The binder covered a mostly helical surface of ribonuclease VapC from Nitrospirales, where a hydrophobic patch lies between groups of charged, largely acidic side chains. All structures and effects described here were predicted, and none rests on a binding measurement.

Target sequence: MNRPFLIDSDVLIDYLKGFDLACDLMETHIDRIGLSVITIAEIRAGIKGREEEQAFEQFLSAIPHYDVTRTIAEMGGDWVRQFGRSHGVEIPDALIAATAATHNLELKTLNTKHYPMIKDLAQAYQKS

Starting minibinder, 83 residues: MDLEVFFVYIVRYLLRKYLKLTLEELEERKEIALEGFKLYEKVKNSSPEEVQKALEELAKKFGEYPEIVDIVAEIVLIFVASN

The two are predicted to dock like this:
Amino acid sequence: MNRPFLIDSDVLIDYLKGFDLACDLMETHIDRIGLSVITIAEIRAGIKGREEEQAFEQFLSAIPHYDVTRTIAEMGGDWVRQFGRSHGVEIPDALIAATAATHNLELKTLNTKHYPMIKDLAQAYQKS
Amino acid sequence: MDLEVFFVYIVRYLLRKYLKLTLEELEERKEIALEGFKLYEKVKNSSPEEVQKALEELAKKFGEYPEIVDIVAEIVLIFVASN
Repeated sequence: MNRPFLIDSDVLIDYLKGFDLACDLMETHIDRIGLSVITIAEIRAGIKGREEEQAFEQFLSAIPHYDVTRTIAEMGGDWVRQFGRSHGVEIPDALIAATAATHNLELKTLNTKHYPMIKDLAQAYQKS
Repeated sequence: MDLEVFFVYIVRYLLRKYLKLTLEELEERKEIALEGFKLYEKVKNSSPEEVQKALEELAKKFGEYPEIVDIVAEIVLIFVASN
């Protein structure tokens, strides 16, 4: 019915910190939530303790996630070539965008400047 | 990251996803997750027998919501084991 969401790291971090706008977004749309494996890597890189690690593993068991395929890697690399110098696009964001494009997902992010390849991308919510 | 907030919001996600609690029910039942974290803090260095006793007390206190308590207790056990 509705396009599934691809939740970017900034939104997911807000949720895990209890920010109400992220909670409203994710809990209202619970059946549309998905993650790029790039986002999983970004969150894991910031984990500091065993409790956080195990809690995150329980969380991941409940959420669909999307692998970086060769097609996604090639598309992401092409976008870094196109936008890297002009917009500072780096591999992680390009792979997330390519995942969204490949699977027709609606990217949910606060950092729309990182995604010049996505037309009409609006911030997922505005923080005061 | 505040570990209590991390615990509570992972529990909330699991309750929403697996038990299909509405947003209103998540708010009405939020005390159960909060009590679960307080329990973890109380027993995180306790013997397995003491942990089990504390979880039985949680289940009695919130006996009207056994499925919610089961999810909360499982995450408490994971936190205790990871401590």

The binder's first helix laid F6, Y9, I10 and Y13 across the patch, which included target Y15, L16, M26, I30, A55 and F59. Binder R12, K17 and K20 formed salt bridges along the edge bearing target E27 and D31, while the fourth helix covered the target's stretch from R50 to Q58. Each round mutated the best design so far, called the template.

## Round 1: F79H

Binder F79, in the fourth helix, rested against target E51 and A55. With histidine there, the modelled interaction became much weaker. The binder shifted and H79 met target Q58 instead, suggesting that the smaller, more polar ring could not hold phenylalanine's place.

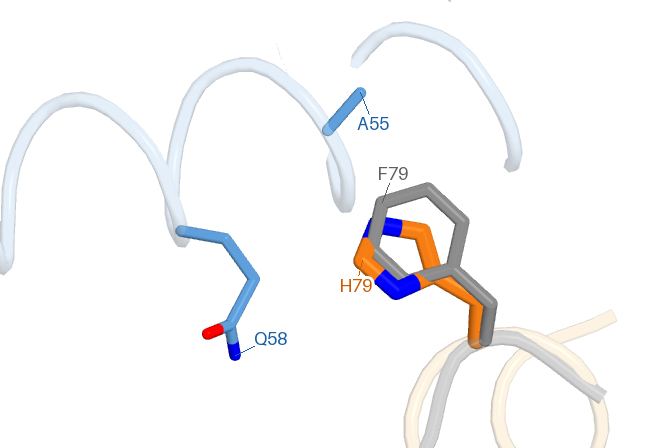
F79H with target A55 and Q58, the old binder laid onto the new pose (old side chain gray, new orange, target residues blue). Here and below, any dashes link polar atoms that lie close in one sampled model; the text goes by what most predictions agree on, which may be fewer bonds.

## Round 2: R12Y

Tyrosine replaced the first helix's R12, which had formed a salt bridge with target E27. The modelled interaction weakened sharply, and the binder could not be placed reliably. Losing the positive charge opposite the glutamate was a likely cause.

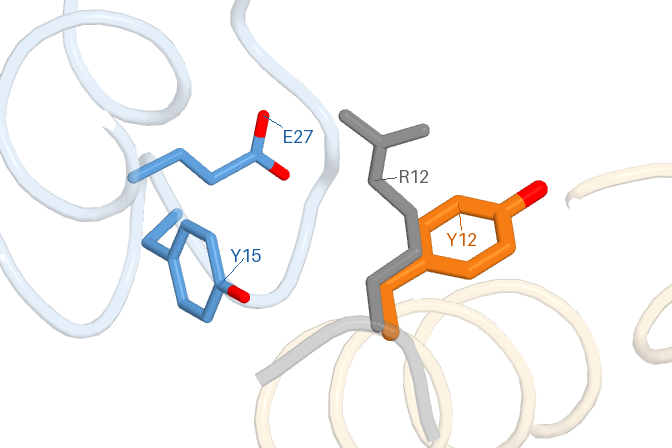
R12Y beside target Y15 and E27.

## Round 3: R12T

The same arginine, partner of target E27, was changed to threonine. This also left the modelled interaction far weaker, with no dependable pose. A large and a small neutral residue had both failed, pointing to a need for arginine's charge and reach.

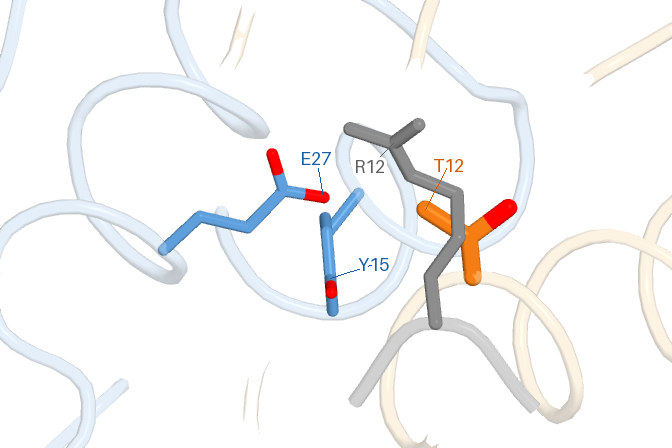
R12T beside target Y15 and E27.

## Round 4: V5I

V5I added a carbon to a first-helix side chain that leaned on target K17. The modelled interaction grew stronger, and the mutation entered the template. I5 kept the same partner, while binder M1 lost contact with target L16. Isoleucine may have covered the lysine's aliphatic stem better, though the contacts alone did not explain the gain.

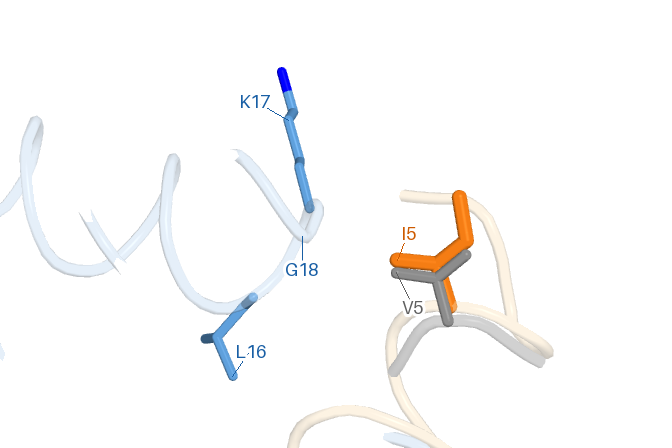
V5I near target L16, K17 and G18.

## Round 5: Y13F

Binder Y13 sat among target Y15, M26, I30, F59, A62 and I63, with a backbone hydrogen bond to Y15. Removing its hydroxyl through Y13F strengthened the modelled interaction, so F13 joined I5 in the template.

F13 kept the hydrogen bond and exchanged target A62 for I33, while binder K17 picked up the A62 contact. This greasy pocket probably suited a plain ring because burying a hydroxyl costs it favorable interactions with water.

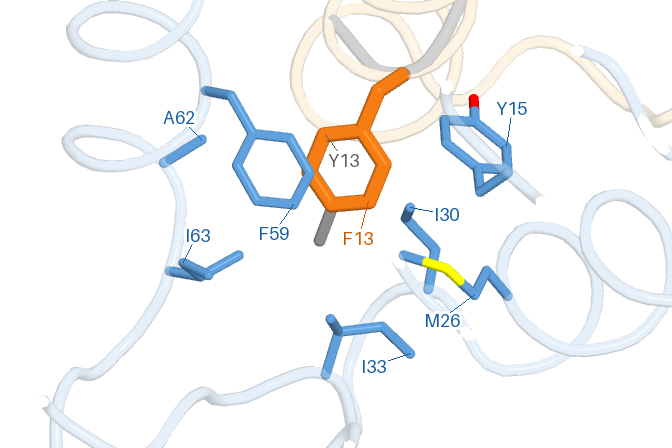
Y13F among target Y15, M26, I30, I33, F59, A62 and I63.

## Round 6: S82A

Near the binder's C-terminus, S82 lay against target R50 and E51. Alanine left the modelled interaction about the same and was not kept. A82 retained both contacts and added a backbone hydrogen bond to R50, so the serine hydroxyl seemed dispensable.

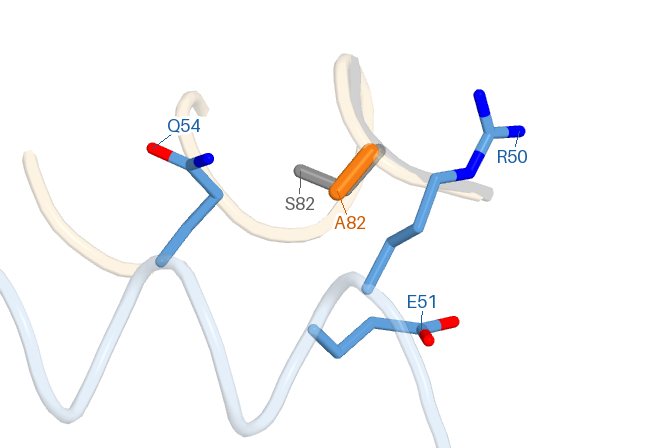
S82A with target R50, E51 and Q54.

## Round 7: S82G

S82G removed the side chain facing target R50 and E51 altogether. Again the modelled interaction hardly changed, and the template kept serine. Glycine only grazed those two residues, which implied that packing at this helix end contributed little.

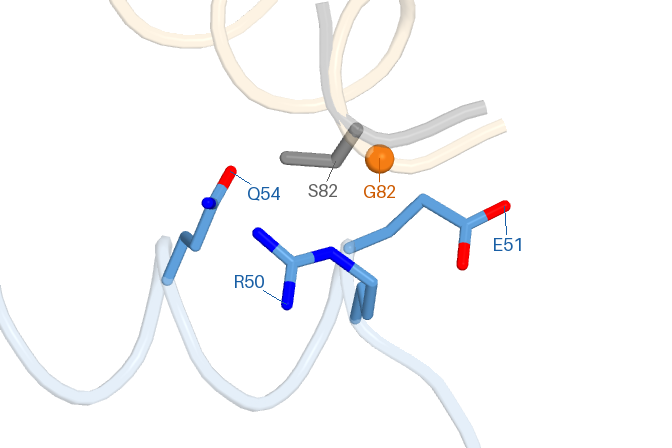
S82G with target R50, E51 and Q54.

## Round 8: R12Y, F13H and L23V

These mutations altered binder R12, paired with target E27; F13, in the hydrophobic pocket; and second-helix L23, which also touched E27. A much weaker modelled interaction resulted, without a trustworthy pose. R12Y had been damaging alone and could have sufficed, leaving the effects of the other two unknown.

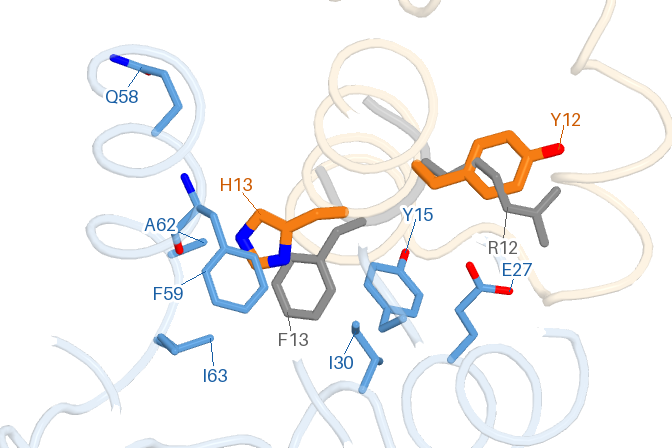
F13H and R12Y, laid onto the earlier design's pose, near target residues including Y15, E27, I30 and F59.

## Round 9: F13K

Lysine took the place of binder F13, whose ring contacted target Y15, M26, I30, I33, F59 and I63. The modelled interaction got far weaker. In a shifted pose, K13 hydrogen-bonded to the backbone of target I30 and touched only I30 and A62, while binder I5, F6 and Y9 each lost an interaction. The pocket presumably could not accommodate a charge in place of the ring.

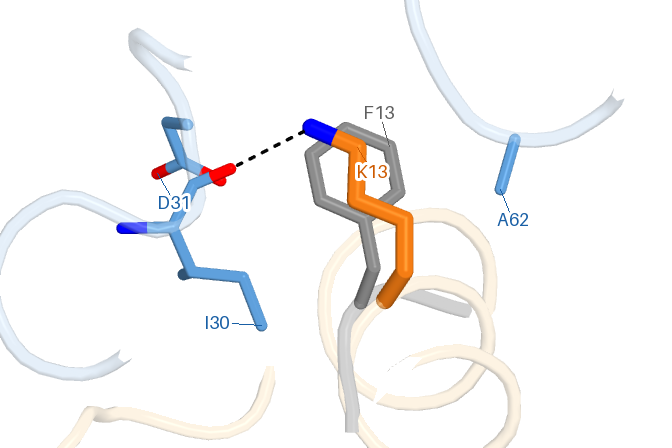
F13K with target I30, D31 and A62, the old binder laid onto the new pose.

## Round 10: L15I

Although part of the first helix, binder L15 had no lasting contact with the target. Isoleucine made no real difference to the modelled interaction and was dropped. I15 found no steady partner either, and a new contact between binder L23 and target T28 brought no evident benefit.

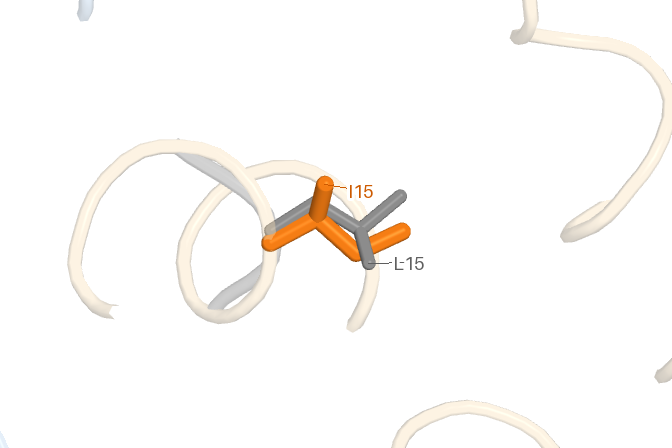
L15I, with no target residue close enough to draw.

## Round 11: L14I, R16W and F79Q

In the template, L14 touched target Q58, and F79 touched E51 and A55. Binder R16 lay along target E27 and I30, hydrogen-bonding to the E27 backbone. Mutating all three greatly weakened the modelled interaction and left the pose uncertain. A polar residue at 79 may have hurt, as in round 1, but its share could not be separated from the others.

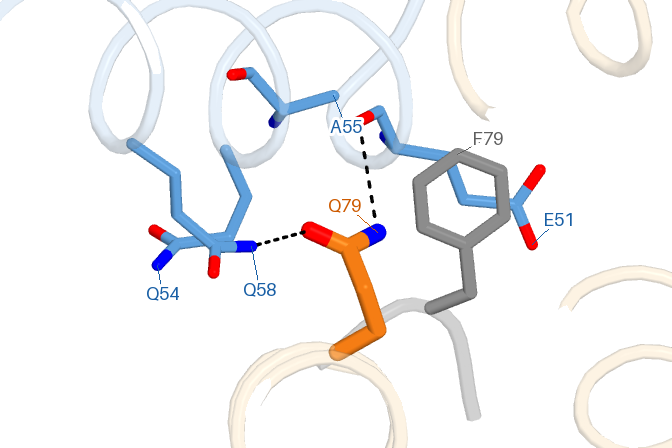
F79Q with target E51, Q54, A55 and Q58.

## Round 12: L3N, F13K and S82N

Asparagines replaced binder L3, next to target E52, and S82, next to R50 and E51, while lysine replaced the pocket-filling F13. The modelled interaction came out far weaker, and no reliable placement emerged. Given round 9, F13K was the likeliest cause.

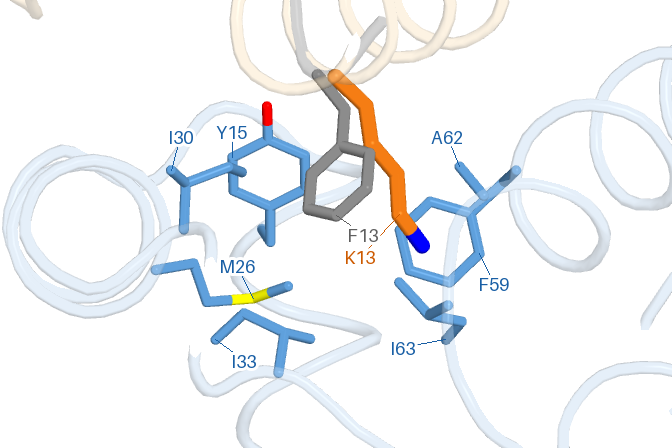
F13K, laid onto the earlier design's pose, among target residues including Y15, M26, I30 and F59.

## Round 13: K60E

K60E reversed a charge in the binder's third helix, at a position lacking any steady target contact. The modelled interaction held level, and the template was unchanged. E60 was equally unengaged, probably too distant for its charge to matter.

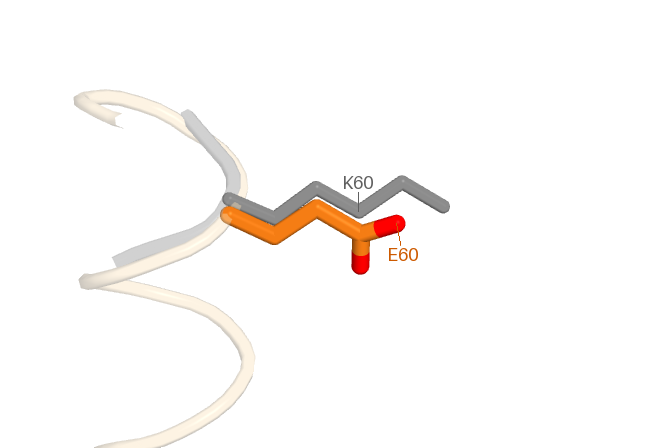
K60E, with no target residue within drawing range.

## Round 14: L3E, F6R and Y9K

Charged residues went into three first-helix positions. Binder L3 had touched target E52, and F6 had touched L16, E52 and A55. Binder Y9 had met target Y15, G18 and C23, with a backbone hydrogen bond to Y15.

Together the mutations made the modelled interaction much weaker, with no credible pose. Stripping two aromatic rings from a largely nonpolar surface was a plausible reason, although none of the three was tested alone.

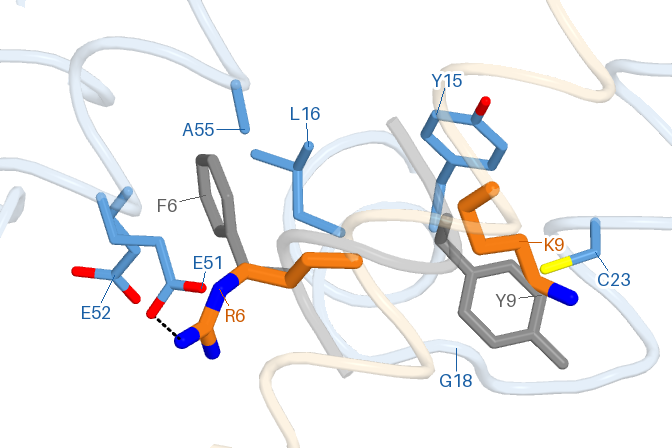
Y9K and F6R near target Y15, L16, G18, C23, E51, E52 and A55.

## Round 15: L21I

L21, in the loop after the binder's first helix, made no consistent target contact. The modelled interaction was essentially unaffected by isoleucine, so leucine stayed. I21 also lacked a regular partner, which likely explained the indifference.

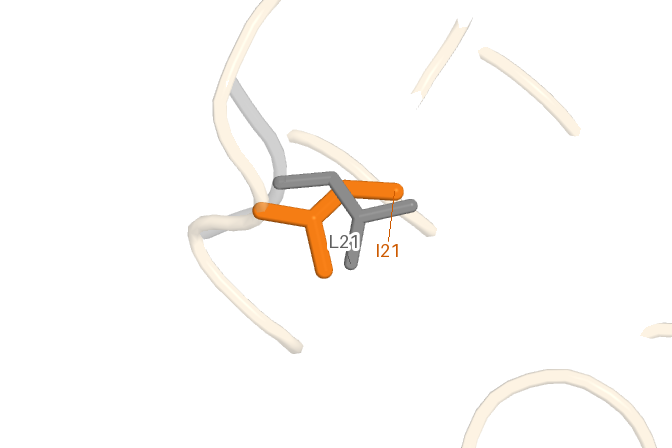
L21I, with no target residue near enough to show.

## Round 16: L3Q, E74K and S82G

Binder L3 rested on target E52, fourth-helix E74 only brushed target Q58, and S82 lay against target R50 and E51. With all three mutated, the modelled interaction became stronger, and the set was carried into the template.

Q3 hydrogen-bonded to E52 and K74 to Q58, while G82 scarcely reached its neighbors and binder F6 lost contact with target A55. Since S82G alone had been neutral, the gain probably came from one or both new hydrogen-bond donors, which suited this polar rim.

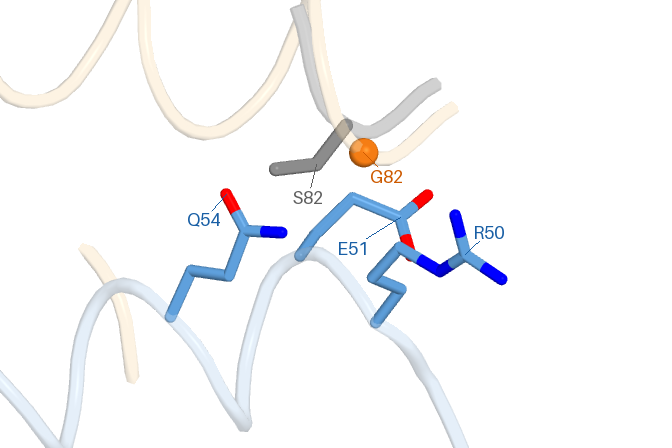
S82G near target R50, E51 and Q54.

## Round 17: I78V

I78V shortened a fourth-helix side chain lying against target Q54 and Q58. The modelled interaction was neither clearly stronger nor weaker, and isoleucine was retained. V78 kept both partners and added target A55, while binder N83 reached E51. Either branched side chain apparently fitted.

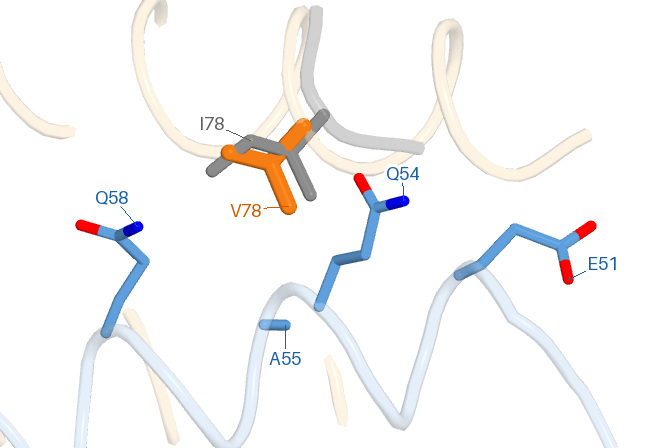
I78V with target E51, Q54, A55 and Q58.

## The final design and what the target wants

The best design was the template from round 16, carrying L3Q, V5I, Y13F, E74K and S82G. Its modelled interaction was far stronger than that of the starting binder, and its interface was predicted with confidence.

Final sequence: MDQEIFFVYIVRFLLRKYLKLTLEELEERKEIALEGFKLYEKVKNSSPEEVQKALEELAKKFGEYPEIVDIVAKIVLIFVAGN

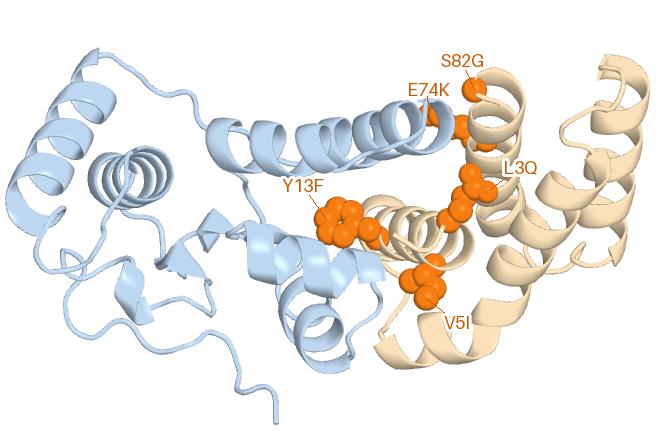
The final complex, with the target pale blue, the binder pale orange and side chains that differ from the start as orange spheres.

The predictions favored a binder anchored by phenylalanine at 13, in the pocket around target M26, I30 and F59, with arginine at 12 opposite target E27 and phenylalanine at 79 against target E51 and A55. Aromatic residues at binder positions 6 and 9 also looked worth keeping, although they were only changed as part of a group.

Around that core, the predictions preferred isoleucine to valine at 5 and, taken together, glutamine at 3 and lysine at 74 facing target E52 and Q58. Conservative swaps at 15, 21 and 78, small residues at 82 and a charge reversal at 60 made little difference. The changes to avoid were a charge in the hydrophobic pocket, loss of the salt bridge from 12, and a polar replacement for the ring at 79.